User: Here are a DUF2218 domain-containing protein from Actinomycetes and a nanobody designed against it.

Target: MPQAHAEVRTERAQRYLKQLASHLGERCEITEETDSTRITLPQDRATGHCLLTPRAETLTLHAEADTADDLASVQDVIGRHLERFGERDGLTVAWSAEQPQQ

Starting nanobody: EVQLVESGGGLVQPGGSLRLSCAASGFKFEFARLYWVRQAPGKGLEWVSEIWGADDDIKYPQSVRGRFTISRDNAKNTLYLQMNSLRPEDTAVYYCAKDGVFDSSGYPPIRFLVRGQGTLVTVSS

Structure prediction before any mutation:
């Protein structure tokens, strides 16, 4: 399955996650899991989702989709909106296919 | 069904003040990134003010800094623009706006995907 990962350095991970989920929840399905939030794109846009895990100094992103094109859509929607909310802090989202190192 | 309805426009003399309001519904207002934009006769849309998130981060372009103040009342789902020291070049239709989810705008911010019908502000002697 196509997938990508990003680690976003921020001490405000939970705040950005809450803000992102509120905004994207207008069009996307938001599912709360034990330590994470899953944002699933509507089927008419992509068959894919992003799992977001907040930690003390990072927000971890794990995007998965059925195709490479759908993965790109998930990455674009999640990454662009997160960067917009974190513009003041200079947030950037850099996706990779490798799993994040601890 | 996002709805944004602007009000408070009118005719005012140079140096005067107006307060615009925007009644909002159909989304979680408290967390939204919200904007005031304007369109002068024969011109494109110009960003005028921006407020976002529960932290109420605020930005203004240099053309209005010190004269305009954006604020919001989350209990009433209402966005405000206080405009002071108005000038004839402030004459425009003023719109309340928010980001859309999928039709996100490019950089720089001329990307207001969801906006109301606008309210006319005329600054003239």
């Amino acid at each position: 399955m196509p997938q990508a990962h990003a680690e976003v350095r921020t001490e405000r991970a939970q705040r950005y996650l809450k803000q992102l989920a509120s905004h994207l929840g207008e069009r996307c399905e938001i599912t709360e899991e034990t330590d994470s939030t899953r944002i699933t794109l509507p089927q008419d846009r992509a068959t894919g989702h992003c799992l977001l895990t907040p930690r003390a100094e990072t927000l971890t992103l794990h995007a998965e989709a059925d195709t490479a094109d759908d993965l790109a859509s998930v990455q674009d929607v999640i990454g662009r909106h997160l960067e917009r909310f974190g513009e003041r802090d200079g947030l950037t989202v850099a996706w990779s296919a490798e799993q994040p190192q601890q | 069904e996002v709805q944004l309805v602007e009000s408070g426009g009118g005719l005012v003399q140079p140096g005067g003040s107006l307060r615009l309001s925007c009644a909002a519904s159909g989304f979680k207002f408290e967390f939204a990134r919200l904007y005031w934009v304007r369109q002068a006769p024969g011109k494109g849309l110009e960003w005028v003010s921006e407020i976002w998130g529960a932290d109420d981060d605020i930005k203004y372009p240099q053309s209005v800094r010190g004269r305009f103040t954006i604020s919001r009342d989350n209990a009433k789902n209402t966005l405000y623009l206080q405009m002071n020291s108005l000038r004839p070049e402030d004459t425009a239709v003023y719109y309340c706006a928010k980001d859309g989810v999928f039709d996100s705008s490019g950089y720089p911010p001329i990307r207001f995907l969801v906006r109301g019908q606008g309210t006319l502000v005329t600054v003239s002697s």

How does the nanobody sit?

Model: Every structure and binding effect described here is computed, not measured. The nanobody covers a mostly helical surface. With each chain numbered sequentially, CDR1 lies against target K18, S22 and E26, and its R33 reaches target R84 and E87. CDR2 meets target Q19 and several arginines, while CDR3 places V101 and F102 around target R27.

User: Binder F102 rests against target R27, L41, P42, R45 and V77. Does F102D strengthen binding?

Model: No, predicted binding gets far weaker, and no reliable pose emerges. A small, charged aspartate is probably a poor substitute for a ring lying among nonpolar side chains and arginine stems.

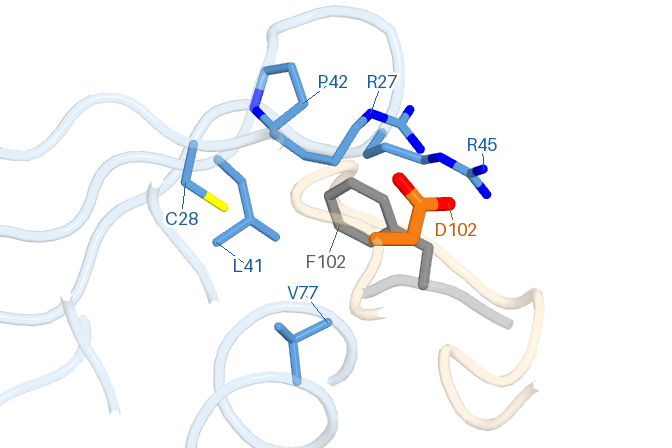
F102D beside target R27, L41, P42, R45 and V77, with the old side chain gray, the new one orange and target residues blue. Dashes in these pictures mark polar contacts in a single prediction; the text counts only contacts that most of the models share.

User: Binder W52 leans on target Y16 and Q19. I need something at least as good as the start. Does W52Q clear that bar?

Model: Yes, it is predicted to surpass it and becomes the current lead. Glutamine hydrogen-bonds to target Q19 and the backbone of F85, suggesting that this spot suits a polar partner better than a bulky ring.

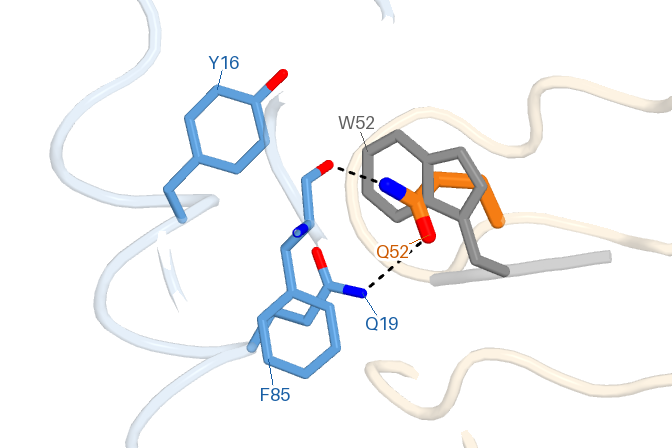
W52Q with target Y16, Q19 and F85.

User: In the current lead, binder F102 contacts target R27, P42, R45 and V77. Does F102Y leave binding intact?

Model: No, it severely impairs predicted binding, leaving the pose uncertain. Tyrosine adds only a hydroxyl, so the site may lack room or a hydrogen-bond partner for it.

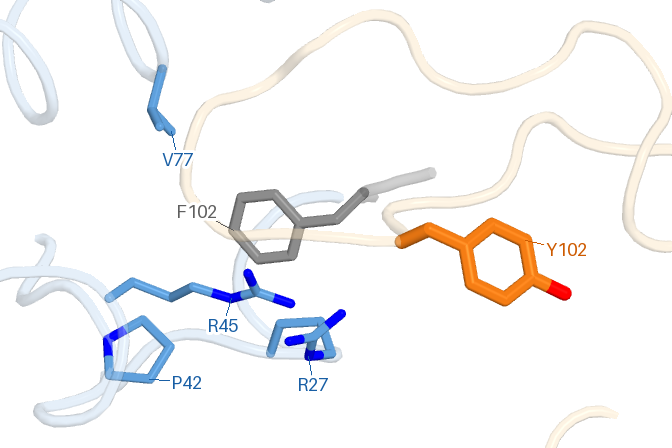
F102Y with target R27, P42, R45 and V77.

User: Binder D99 only grazes target H23 and R84. I'm curious whether D99W holds the target more firmly than the current lead does.

Model: No, far less firmly in the prediction. There is no dependable pose to explain why, though tryptophan may be too large for this part of CDR3.

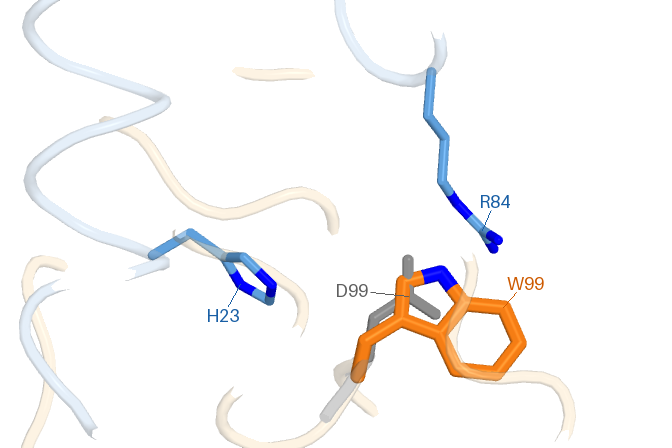
D99W with target H23 and R84.

User: Binder F27 just brushes target E26. Judge the F27Y variant: does binding drop?

Model: Yes, predicted binding drops. Tyrosine meets E26 just as lightly. Elsewhere, CDR3 contacts rearrange and binder R33 loses its salt bridge to target E87, but nothing at the edited position explains the decline.

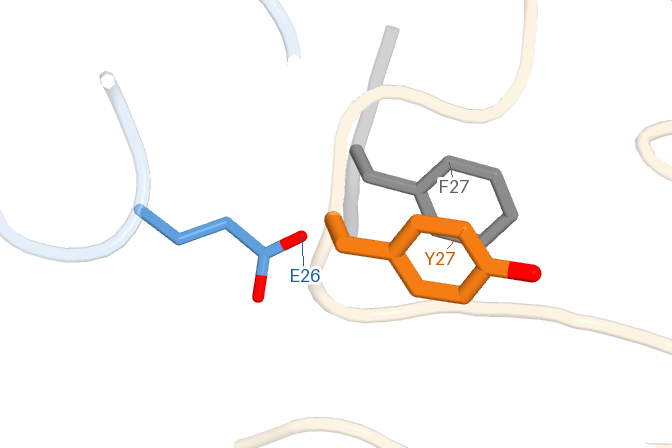
F27Y with target E26.

User: Back to binder F102, set against target R27, P42, R45 and V77. Should F102N go into the affinity-maturation round?

Model: No; it is expected to undermine binding badly, and it yields no trustworthy pose. Asparagine is neutral, so aspartate's charge was probably not the only problem. Both give up the ring's broad nonpolar surface.

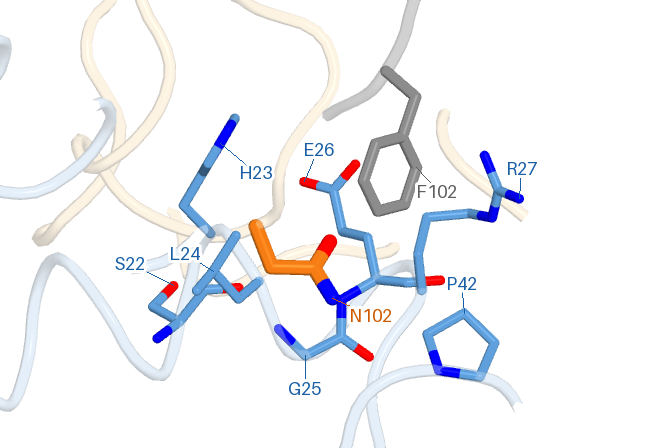
F102N with target H23, L24, E26, R27 and P42.

User: Binder R33 forms a salt bridge with target E87 and hydrogen-bonds to the backbone of target R84, close to that residue's positive charge. Does R33L strengthen binding?

Model: Yes, it greatly strengthens predicted binding, making W52Q/R33L the current lead. Leucine nestles against target R84 and F85. Binder E50 gains a salt bridge to R84, and the backbone of binder F31 hydrogen-bonds to target Q19. Trading charge repulsion for nonpolar contact likely outweighs the lost bonds.

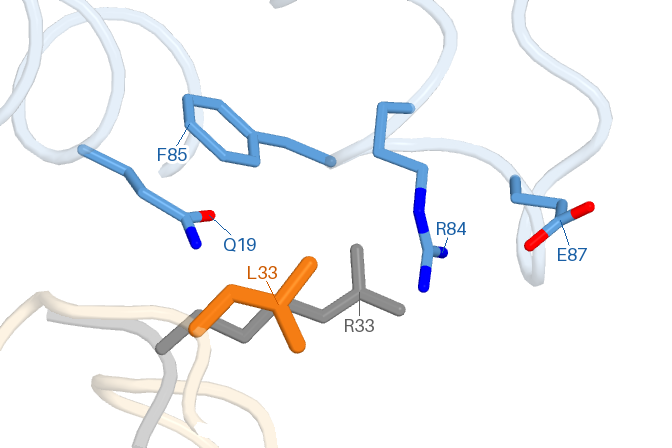
R33L with target Q19, R84, F85 and E87.

User: Binder A54 scarcely reaches target R15. Is A54D at least as good as the current lead?

Model: Yes, it roughly matches it in predicted binding, but is not carried forward. Aspartate forms a salt bridge with R15, while binder G100 loses its backbone hydrogen bond to target H23. The changes may cancel, or the bridge may be worth little in water.

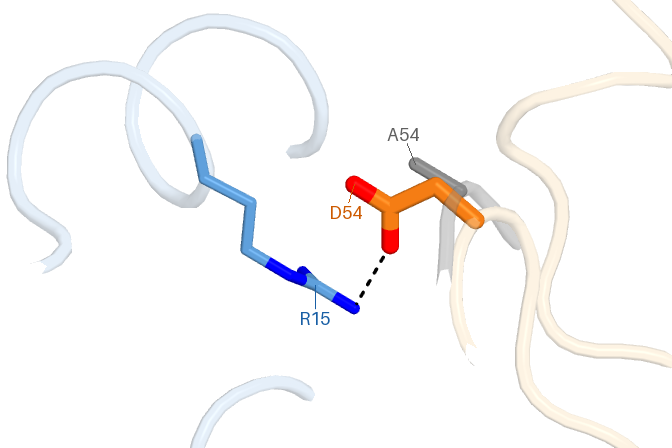
A54D with target R15.

User: Binder V101 sits against target H23, L24 and R27, and its backbone hydrogen-bonds to target H81. Does V101P leave binding intact?

Model: No, modelled binding is greatly impaired. Proline keeps only the R27 contact. It has no backbone NH to donate and constrains the loop, which could explain losing both the H81 bond and the close fit.

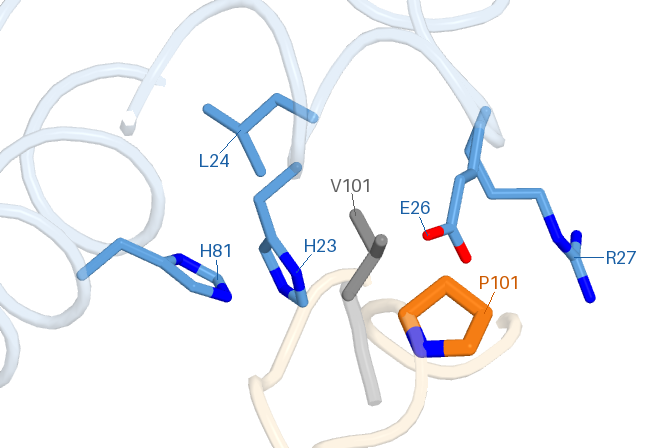
V101P with target H23, L24, R27 and H81.

User: Binder L33 touches target R84 and F85, and binder F102 touches target R27, L41, P42, R45 and V77. Does L33D/F102S leave the target more firmly bound?

Model: No, it is predicted to bind far less firmly, with no convincing pose. Both edits put small polar groups where nonpolar ones made contact, but their shares of the damage cannot be separated.

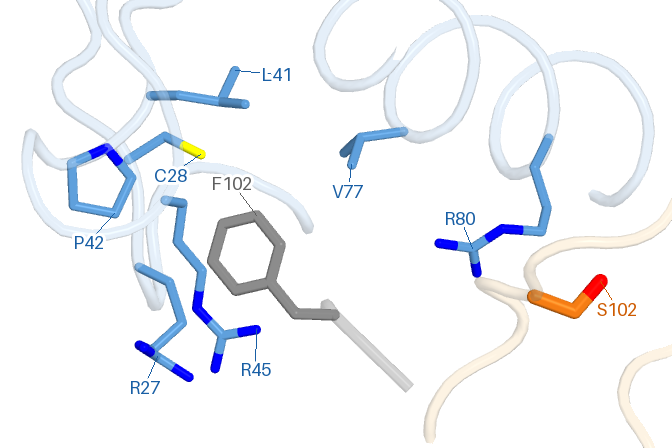
The F102S edit with target R27, L41, P42, R45 and V77.

User: Binder F27 now rests on target E26. Judge F27K: does binding drop?

Model: Yes, computed binding drops. Lysine forms a salt bridge with E26 and a hydrogen bond to the backbone of target S22, yet binder F31 loses contact with S22. The contacts do not clearly explain the result, and they show that new polar bonds need not mean a better design.

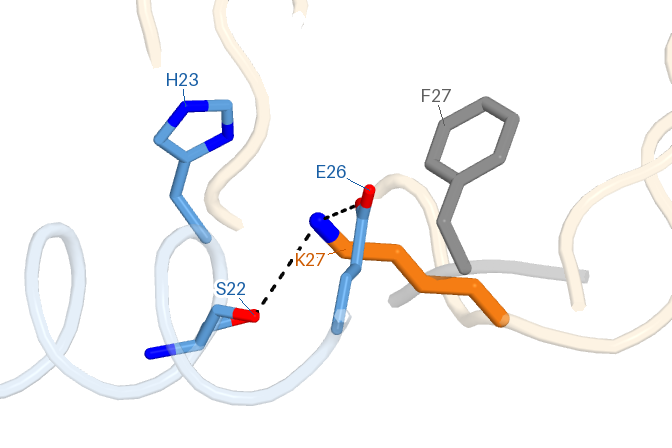
F27K with target S22, H23 and E26.

User: The backbone of binder G100 hydrogen-bonds to target H23. Should G100H go into affinity maturation?

Model: No; predicted binding suffers heavily, and the nanobody cannot be placed with confidence. A histidine ring may crowd the loop where glycine takes almost no space.

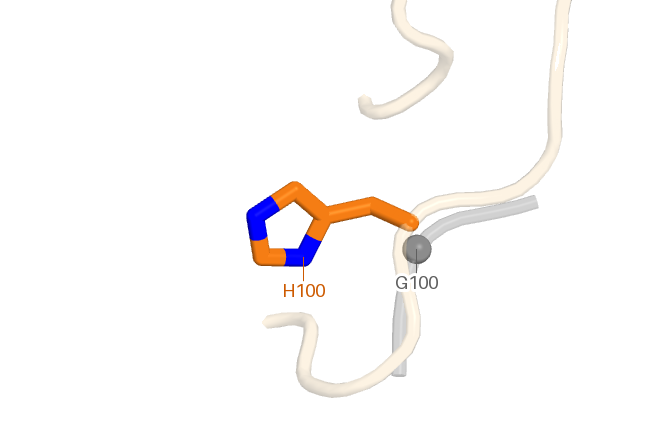
G100H in the binder, with no target residue near enough to be drawn.

User: Binder D103 makes only glancing contact with target R80. Does D103W strengthen binding?

Model: No, predicted binding gets weaker. Tryptophan covers target R27, C28, L41, P42, R45 and V77, largely the patch used by binder F102. F102 loses R27 and L41, and binder V101 loses its bond to target H81. The two rings seem to compete for one site.

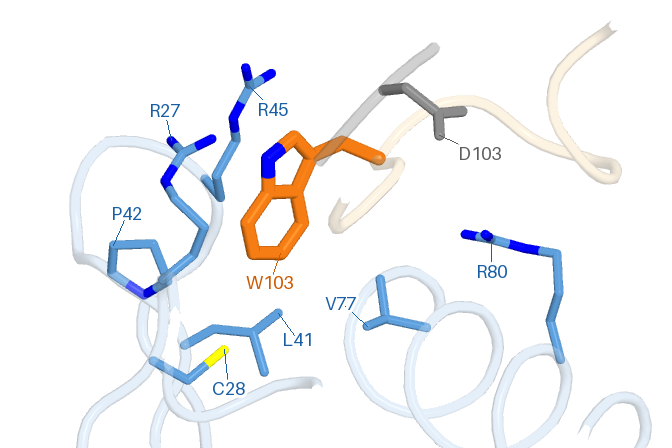
D103W with target R27, C28, L41, P42, R45, V77 and R80.

User: Binder K28 lies against target S22, and binder G53 hardly meets target Q19. Does K28D/G53P at least match the current lead?

Model: Yes, it surpasses it in predicted binding, and both edits join the current lead. Aspartate keeps the S22 contact and adds a hydrogen bond, while proline settles against Q19 and may stiffen CDR2. Binder F31 gives up its contacts with those two target residues. Either edit, or both, could account for the gain.

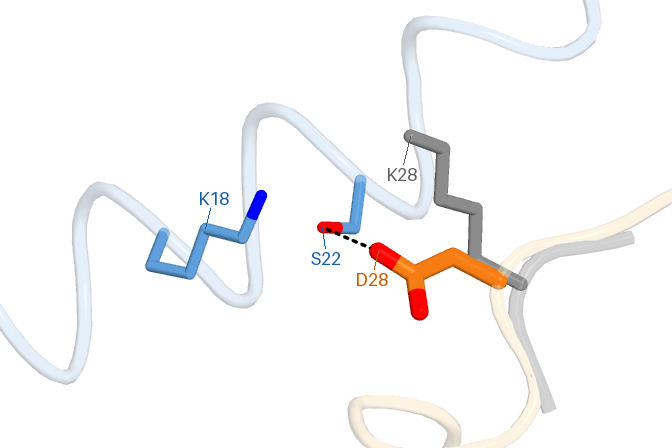
The K28D edit with target K18 and S22.

User: Binder K98 forms a salt bridge with target E26. Does binding survive K98H intact?

Model: No, it is predicted to be severely impaired, and no pose is reliable. Histidine is shorter and mostly uncharged, so it probably cannot maintain that bridge.

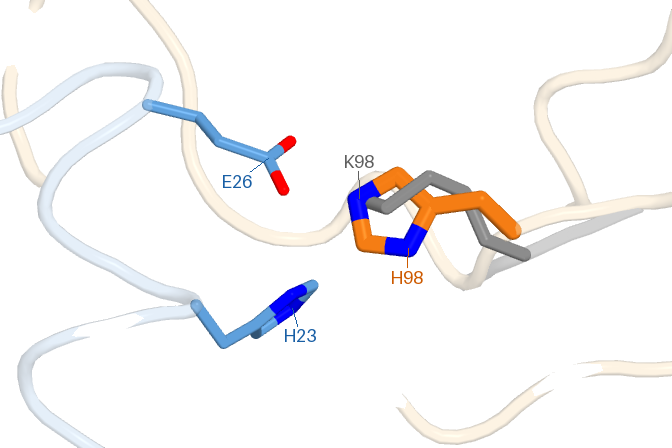
K98H with target H23 and E26.

User: I'm curious about binder G100 again, with its backbone bond to target H23. Does G100S grip the target more firmly?

Model: No, about as firmly by prediction, so the current lead keeps glycine. Serine loses that bond and only skims target H23 and H81, while binder Y107 gains contact with target R84. A small side chain apparently fits where histidine does not.

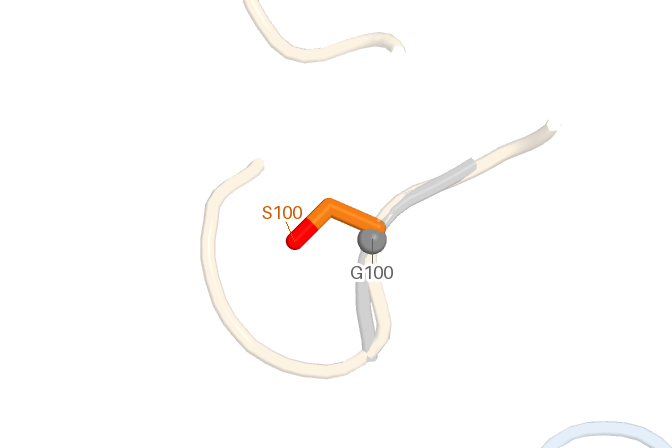
G100S in the binder, with no target residue near enough to be drawn.

User: Binder V101 still contacts target H23, L24 and R27 and bonds to H81. Judge V101D: does binding drop?

Model: Yes, modelled binding drops. The pose shifts, and binder D101 and D103 both form salt bridges with target R27. These apparently fail to repay the loss of valine's nonpolar contacts and backbone bond, which proline also disrupts.

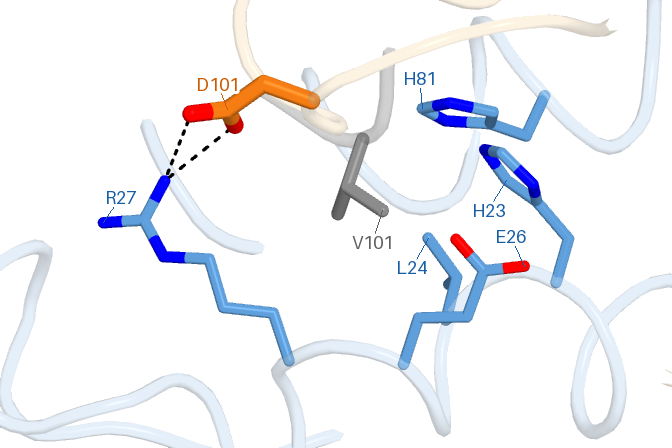
V101D with target H23, L24, R27 and H81.

User: Which design comes out best overall?

Model: The K28D/R33L/W52Q/G53P variant, which has a confidently modelled interface and is predicted to bind far better than the start.

Final nanobody: EVQLVESGGGLVQPGGSLRLSCAASGFDFEFALLYWVRQAPGKGLEWVSEIQPADDDIKYPQSVRGRFTISRDNAKNTLYLQMNSLRPEDTAVYYCAKDGVFDSSGYPPIRFLVRGQGTLVTVSS

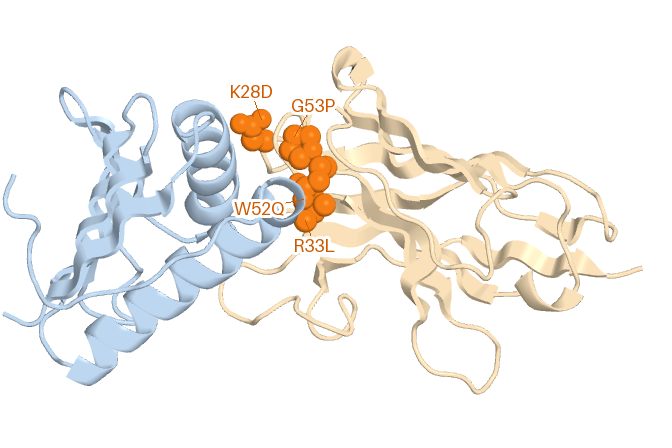
The whole final complex, with the target pale blue, the binder pale orange and side chains that differ from the start as orange spheres.

User: What does this target want from a binder?

Model: The predictions favor a nonpolar anchor in CDR3: phenylalanine at binder position 102 against target R27, L41, P42, R45 and V77, and valine at 101 with its backbone bonded to target H81. Beside them, they favor lysine at 98 to pair with target E26, and glycine or serine at 100.

Elsewhere on the binder, they favor leucine over arginine at 33, facing target R84 and F85, a hydrogen-bonding glutamine at 52, and phenylalanine at 27. Binder D28 and P53 are supported only as a pair.

They disfavor polar groups at binder position 102, even one hydroxyl, proline or aspartate at 101, and bulky rings at 99, 100 or 103. Although the target site is rich in arginine, adding an aspartate that pairs with R15 or R27 brings no predicted gain.